# A minibinder at the surface of a death-on-curing toxin

The target was a type II toxin-antitoxin system death-on-curing family toxin from Roseobacteraceae, or possibly one domain of it.

Target sequence: MPYSLPEDFTEVYFLGEEDVVSIHDNFALKTGGRPGMLKKDDLLSAIGRPEQAALYDENADLILIAAYYWHGISTSHGFVDGNKRTGLLAGIVFLGLNDVGFNMPENEPGEMVNGWMERGEFTLERLDAYLREHCFVMDQEQA

Starting binder: SLFKNMSEEERRRLKRRLYEMFTDEEKELAEEIADEIDEKIEEKGDGTVTKEDFLELFDSHGDEFEDFSELQVLAIPLFIELHAQLALQ

In silico complex, binder last:
Amino acid sequence: MPYSLPEDFTEVYFLGEEDVVSIHDNFALKTGGRPGMLKKDDLLSAIGRPEQAALYDENADLILIAAYYWHGISTSHGFVDGNKRTGLLAGIVFLGLNDVGFNMPENEPGEMVNGWMERGEFTLERLDAYLREHCFVMDQEQA
Amino acid sequence: SLFKNMSEEERRRLKRRLYEMFTDEEKELAEEIADEIDEKIEEKGDGTVTKEDFLELFDSHGDEFEDFSELQVLAIPLFIELHAQLALQ
Repeated sequence: MPYSLPEDFTEVYFLGEEDVVSIHDNFALKTGGRPGMLKKDDLLSAIGRPEQAALYDENADLILIAAYYWHGISTSHGFVDGNKRTGLLAGIVFLGLNDVGFNMPENEPGEMVNGWMERGEFTLERLDAYLREHCFVMDQEQA
Repeated sequence: SLFKNMSEEERRRLKRRLYEMFTDEEKELAEEIADEIDEKIEEKGDGTVTKEDFLELFDSHGDEFEDFSELQVLAIPLFIELHAQLALQ
């Protein structure tokens, strides 16, 4: 229950296309990769799913929604490069906007994600479980 | 601009939330770069400080990211961009 959605969904800060493109263009490529969008419609579908999950998935909470951003963007092929980095960072930005902190791992998350993908384990369920293990509720200083 | 639908108060909140996610070492780096941005803004004033100036400051600390995870390296630049946006207002 610590990650429950508010009854008024207008209190949840969802990410839009411009937010995700900004994350990609300005941050996900800092460690390398080529700029550019490849499959815009697939990216837009991935960005729309978290908000749909909040409306229609009775199990949705802030963690599951973040997992939807991470998984959907990572697998969308929406950008030429940086889809996985963008997906994870989008999930973390969503969580932070909604007062959920994420304990940054010391290990390389790219190796972990690549391993999951090679084994068919990069799934919404795996990402949800991982985030639940590493997240914490943050205090609101101005609320 | 970055997160154009985000109010100034929401940008401050995200900046603080990102900072609270950092380890002590990451906090020190983020604060150091943020202080350098503040100094550059004072030196040049509004209208003369560019995005390239901020990128140069960030790139000058490249060696300090060597021991951080890929995620940490991405999240600190987001914090820095939010700091710069708020400082220029």

Every structure and binding outcome here was predicted, and none was measured.

## Binder helices 1 and 4

In round 1, L71S with E81V reduced predicted binding. Binder L71 had rested among target L88, I92, F102, M104 and P109, and binder E81 against target F27. The variant could not be placed reliably, so its contacts were unknown, although a small polar serine seemed a poor match for that nonpolar patch. The starting binder remained the parent sequence.

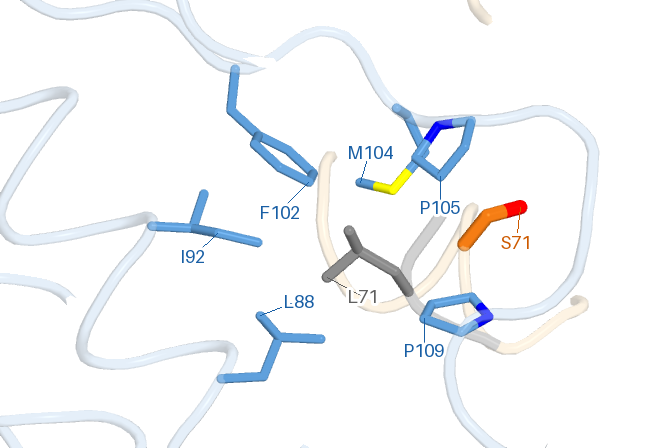
L71S near target L88, I92, F102 and M104, with the old side chain in gray, the new in orange and target residues in blue. These views use one predicted model apiece and draw its polar contacts as dashes; the description keeps to bonds found in a majority of the models.

Under the R17A and G47E variant of round 2, the modelled interaction was strongly favoured. Alanine kept the helix 1 contact with target G96 and M138, while giving up arginine's salt bridge to target D99 and hydrogen bond to the target D139 backbone. Binder loop position 47 stayed off the interface, and binder E70 gained a hydrogen bond to target T31. A small, helix-forming residue may have seated better at position 17, but the edits were not separated. Both entered the parent sequence.

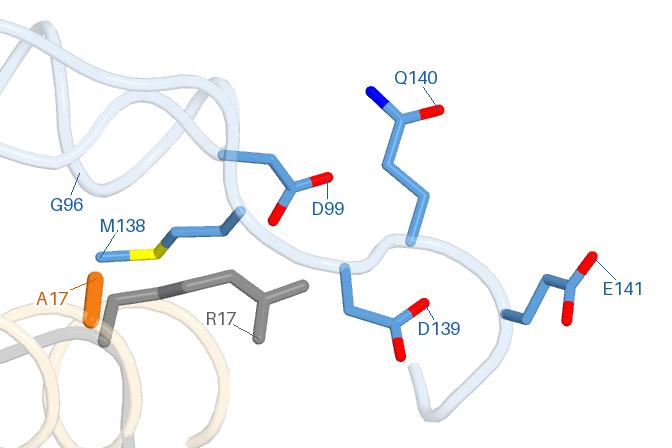
R17A beside target G96, D99, M138 and D139.

For predicted binding, F58Y with L74D was beneficial in round 3. Binder L74 had lain against target A28 and R85; aspartate touched target F27 and formed a salt bridge with R85. The new tyrosine in helix 3 reached target K30, which also paired with binder D59. Complementing these positive charges plausibly outweighed the contacts lost at target T31. Both edits were carried forward.

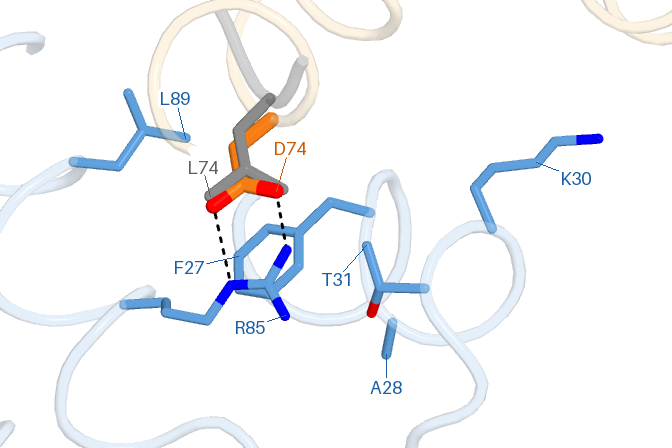
L74D among target F27, A28, K30 and R85.

## The N-terminal loop and its neighbours

In round 4, L2I with L78M lowered predicted binding. Binder position 2 moved from target S22 to N26 and F27, while position 78, in helix 4, traded target I23, N26 and L89 for F27 and V93. Binder Y58 and D59 both let go of target K30, a possible cost. The parent sequence stood.

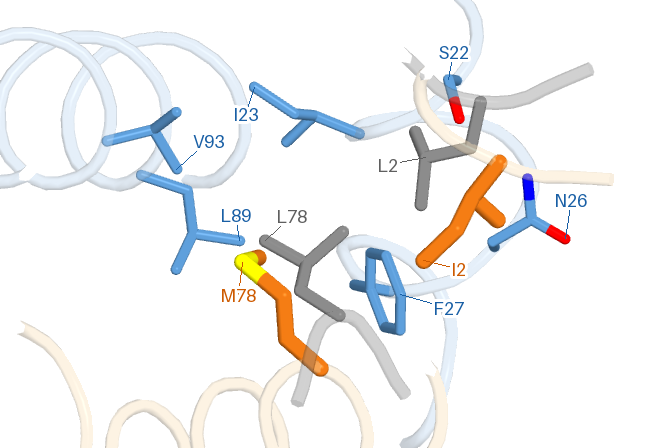
L78M and L2I near target S22, I23, N26, F27, L89 and V93.

With L2I and E39A in round 5, the computed interaction was disfavoured. Isoleucine touched target S22 just as leucine had, and binder position 39, in helix 2, stayed clear of the target. The salt bridge from binder D59 to target K30 disappeared, though neither edit obviously explained why. Neither was kept.

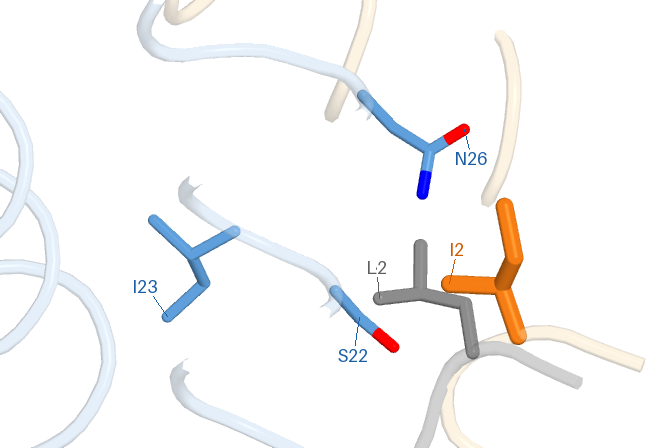
L2I beside target S22, I23 and N26.

For modelled binding, N5A with F54L was essentially inconsequential in round 6. Alanine settled against target Y13, which asparagine had only grazed, and binder position 54 made no lasting contact with either side chain. The parent sequence was retained.

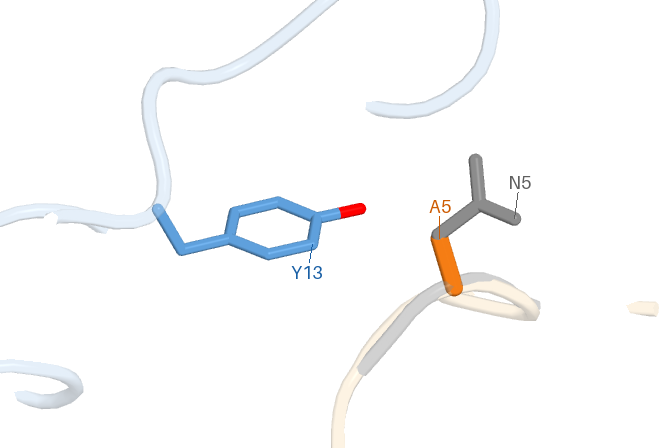
N5A next to target Y13.

## Helix 4 and the surrounding surface

In round 7, E20Q, L71S and Q72E together sharply reduced predicted binding. The binder shifted, with S71 leaving the target's nonpolar patch for a backbone hydrogen bond to target E108. Binder position 72 left target M104 and made backbone hydrogen bonds with target R85 and E108, while binder E70 lost its salt bridge to R85. Binder Q20 newly reached target F136 and M138. The new contacts apparently could not replace the nonpolar packing, and the edits were discarded.

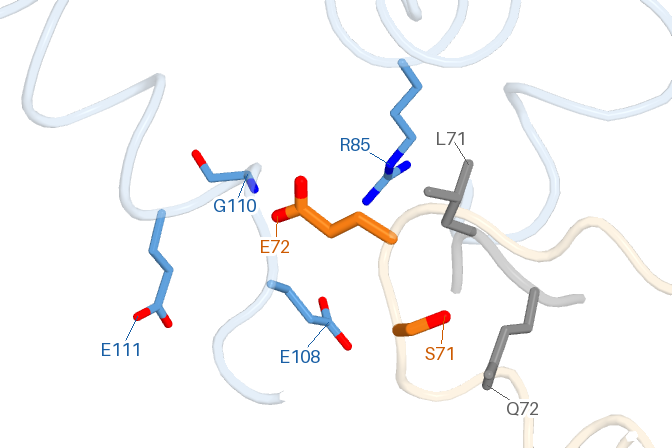
L71S and Q72E near target R85, E108 and G110, with the old binder laid onto the new pose.

Under round 8's I37V, D46L and L78M variant, binding was expected to be disfavoured. Binder positions 37 and 46 lay away from the target before and after. Methionine again exchanged target I23, N26 and L89 for F27 and V93, and binder Y58 again lost target K30. The cost could not be assigned to one edit, and all were dropped.

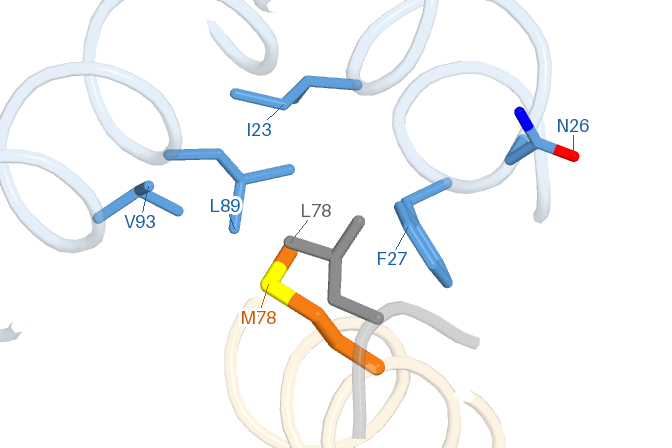
L78M among target I23, N26, F27, L89 and V93.

For predicted binding, L2I with L71S was very harmful in round 9. Binder position 2 still touched target S22, but serine held none of leucine's contacts with target L88, I92, F102 and M104. Binder E70 also lost its backbone hydrogen bond to target E108. The vacated patch was the likelier cause, and the parent sequence stayed.

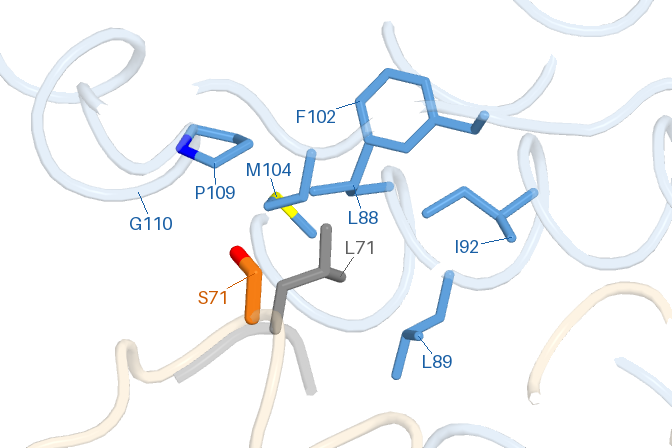
L71S facing target L88, I92, F102 and M104.

In round 10, R11K with L71S weakened modelled binding. Binder position 11, in helix 1, did not engage the target in either form. Serine again gave up the nonpolar patch for a backbone hydrogen bond to target E108, and binder Y58 and D59 lost target K30. Every variant carrying S71 had fared worse, which implicated serine without isolating it. Neither edit was adopted.

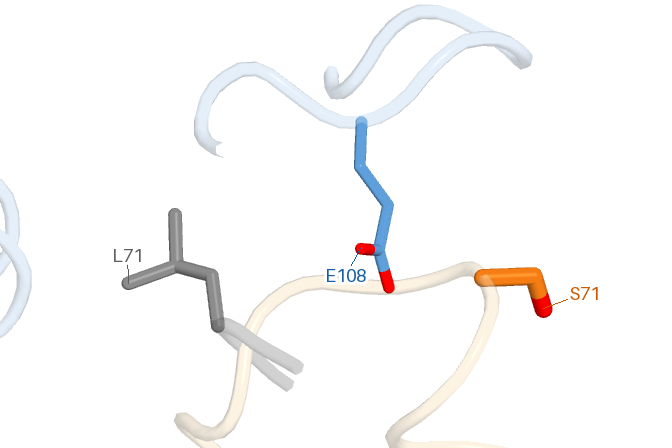
L71S near target E108, with the old binder laid onto the new pose.

With E10R, D59E and D74E in round 11, the predicted interaction was strongly disfavoured. Binder E74 kept the salt bridge to target R85 and added target T31, but binder E59 no longer paired with target K30. In helix 1, R10 stayed on target Y13 and hydrogen-bonded to the backbone of target E11 and L97, while binder R13 lost its own bond to L97. Side-chain length may have mattered even where charge was conserved. All three edits were rejected.

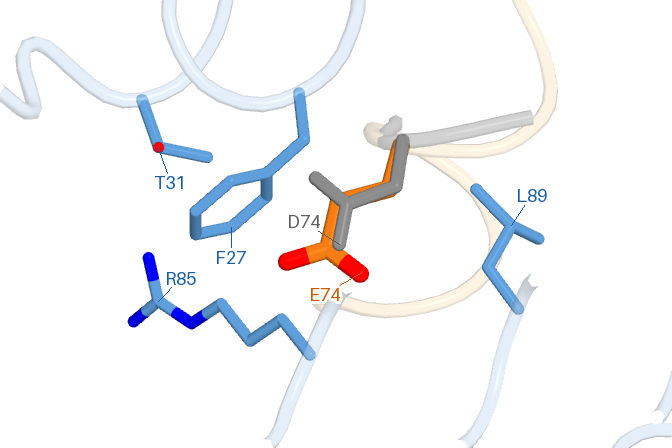
D74E beside target F27, T31, R85 and L89.

For computed binding, E20Q with D35E was harmful in round 12. Glutamine gained contact with target M138, binder position 35 remained off the interface, and neighbouring binder M21 lost target I92. That exchange may have been a poor one, though the contacts offered little explanation. The parent sequence was unchanged.

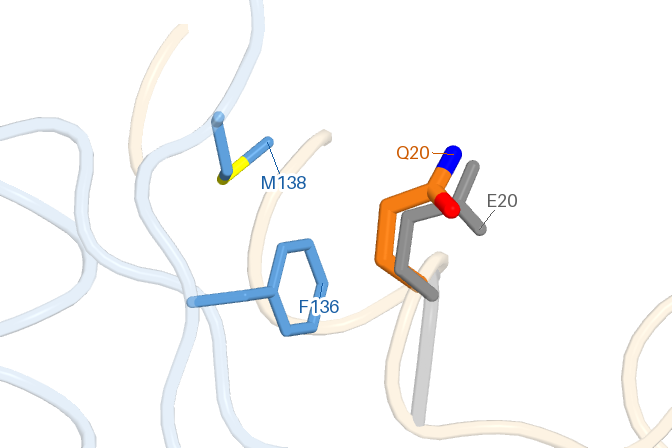
E20Q near target F136 and M138.

In round 13, L71A with P77K boosted predicted binding. Alanine withdrew from target L88, I92 and F102 but kept M104 and touched P109. Binder position 77 moved from target N26 to F27, and binder F3 gained a backbone hydrogen bond to target S22. Bulk at position 71 was evidently dispensable here, perhaps because alanine, unlike serine, is nonpolar and favours helices. Replacing proline may also have steadied helix 4. The pair joined the parent sequence, with the credit undivided.

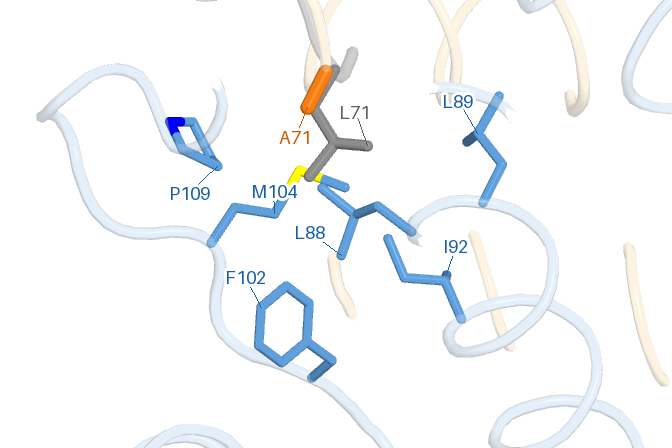
L71A facing target L88, I92, F102, M104 and P109.

## The N-terminal loop and the contact helices

Under round 14's L2F, E20L and M21R variant, the modelled interaction was heavily disfavoured. No dependable placement emerged. In the parent sequence, L2 had touched target S22, N26 and F27, E20 had met target M138, and M21 had lain against target I92, G101 and F102. Putting a charge into that last, nonpolar site was a plausible but unproven cause. The edits were abandoned.

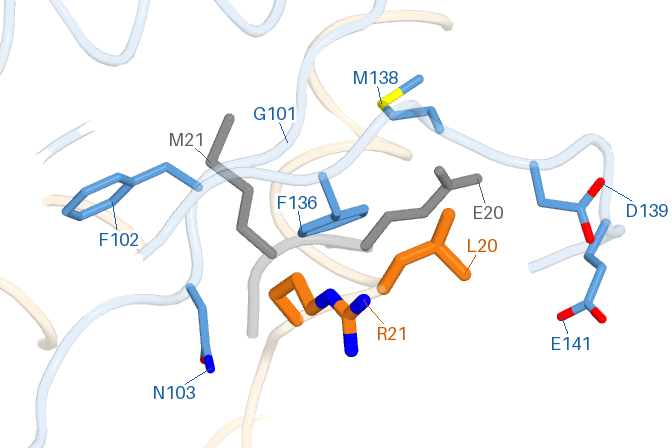
M21R and E20L near target G101, F102, F136 and M138.

For predicted binding, L2I with N5A made little difference in round 15. Isoleucine kept target N26 and F27 but lost S22, while binder position 5 went from resting on target E18 to a backbone hydrogen bond with it. The loop seemed to tolerate these modest changes, and the parent sequence stood.

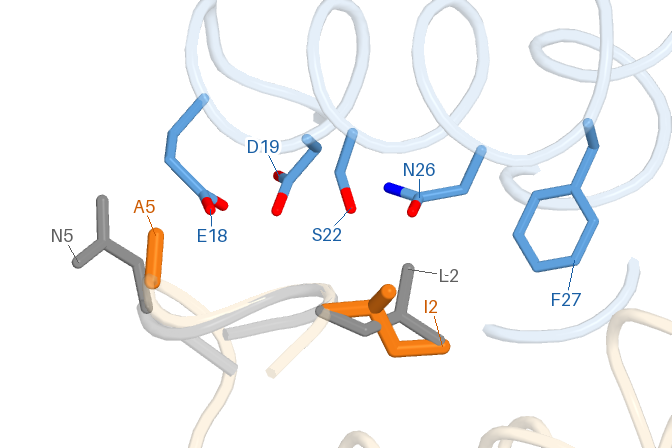
L2I and N5A along target E18, S22, N26 and F27.

In round 16, N5G with Q72E reduced computed binding. Glycine only brushed target Y13 and E18, whereas asparagine had rested on E18. Binder position 72 touched target M104 either way. A looser loop, or added negative charge near an acidic target loop, could have been responsible. Neither edit was retained.

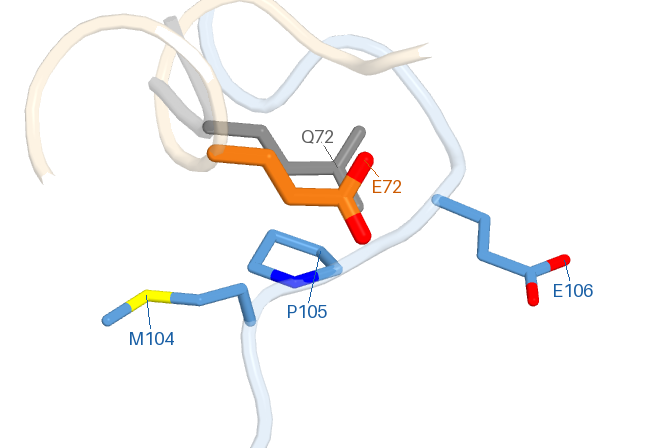
Q72E beside target M104, P105 and E106.

With N5A, A75L and L78M in round 17, the predicted interaction was favoured. Binder A75 had scarcely reached target M104, whereas leucine lay against target L89 and I92, the latter vacated earlier by L71A. Binder M78 kept target F27 and added V93, A5 stayed on target E18, and binder R13 regained a salt bridge to target D99. Since N5A had appeared in neutral rounds and L78M in losing ones, A75L was the likeliest contributor, although it was never tried alone. All three entered the parent sequence.

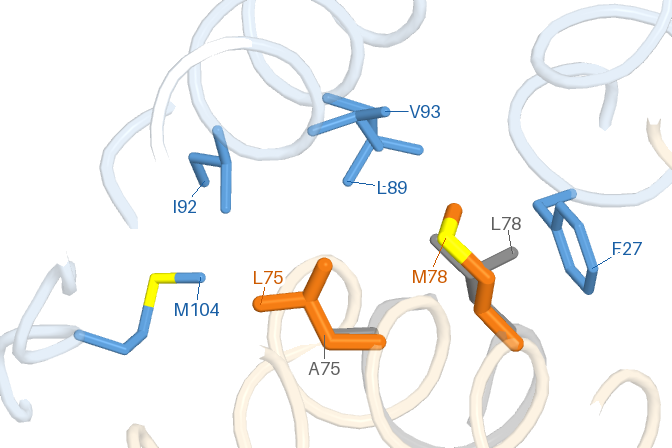
L78M and A75L against target F27, L89, I92, V93 and M104.

For modelled binding, A17F, A71I and M78I together were very harmful in round 18. Phenylalanine added target I92, V100 and G101 to alanine's contacts, while neighbouring binder M21 lost target I92 and M138. Binder I71 added target L88 and L89, but I78 lost target V93. Crowding may have outweighed the extra contacts, and isoleucine suits helices less well than alanine or methionine. None of the edits was kept.

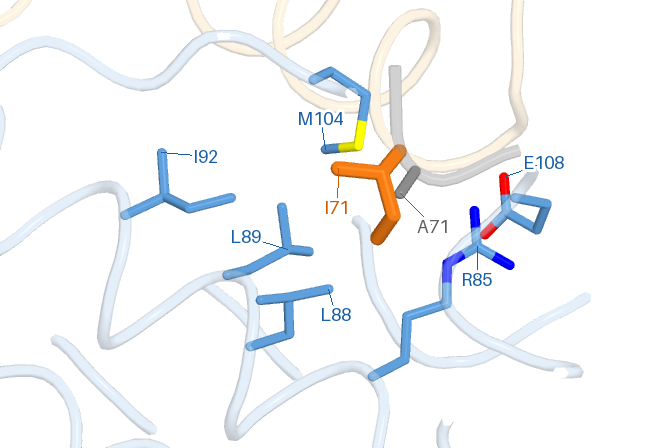
A71I among target R85, L88, L89 and M104.

## The interface as a whole

The best design came from round 17 and carried N5A, R17A, G47E, F58Y, L71A, L74D, A75L, P77K and L78M. It was predicted to bind far better than the starting binder, with a confidently modelled interface.

Final binder: SLFKAMSEEERRRLKRALYEMFTDEEKELAEEIADEIDEKIEEKGDETVTKEDFLELYDSHGDEFEDFSEAQVDLIKMFIELHAQLALQ

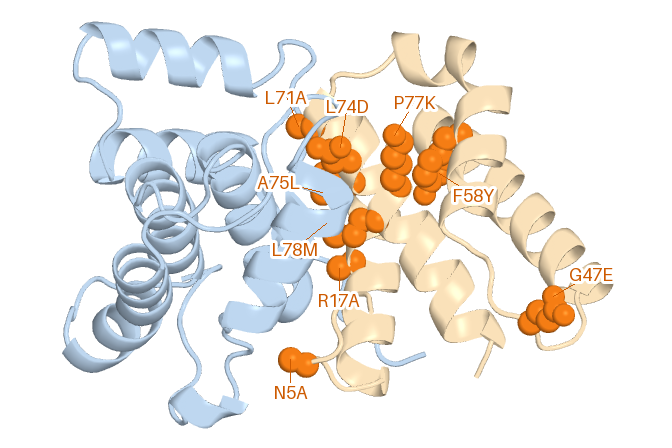
The whole final complex, with the target in pale blue, the binder in pale orange and side chains that differ from the start as orange spheres.

The predictions favoured nonpolar cover for target F27, L89, I92 and V93, supplied by binder L14, M21, L75 and M78, with L2 and F3 lying along the target helix from S22 to F27. Alongside these, they favoured small alanines at binder position 17, against target G96 and M138, and at position 71, against target R85 and M104. Among the charges, they favoured binder E70 and D74 facing target R85, with D74 also reaching target K30, and binder R13 facing target D99. Lysine at binder position 77, resting on target F27, was part of the preferred helix 4.

The predictions argued most consistently against serine at binder position 71. More tentatively, because edits always came in groups, they disfavoured arginine at 21, an aromatic ring at 17, isoleucine at 71 and 78, glutamine at 20, glutamate at 72 and longer acidic side chains at 59 and 74.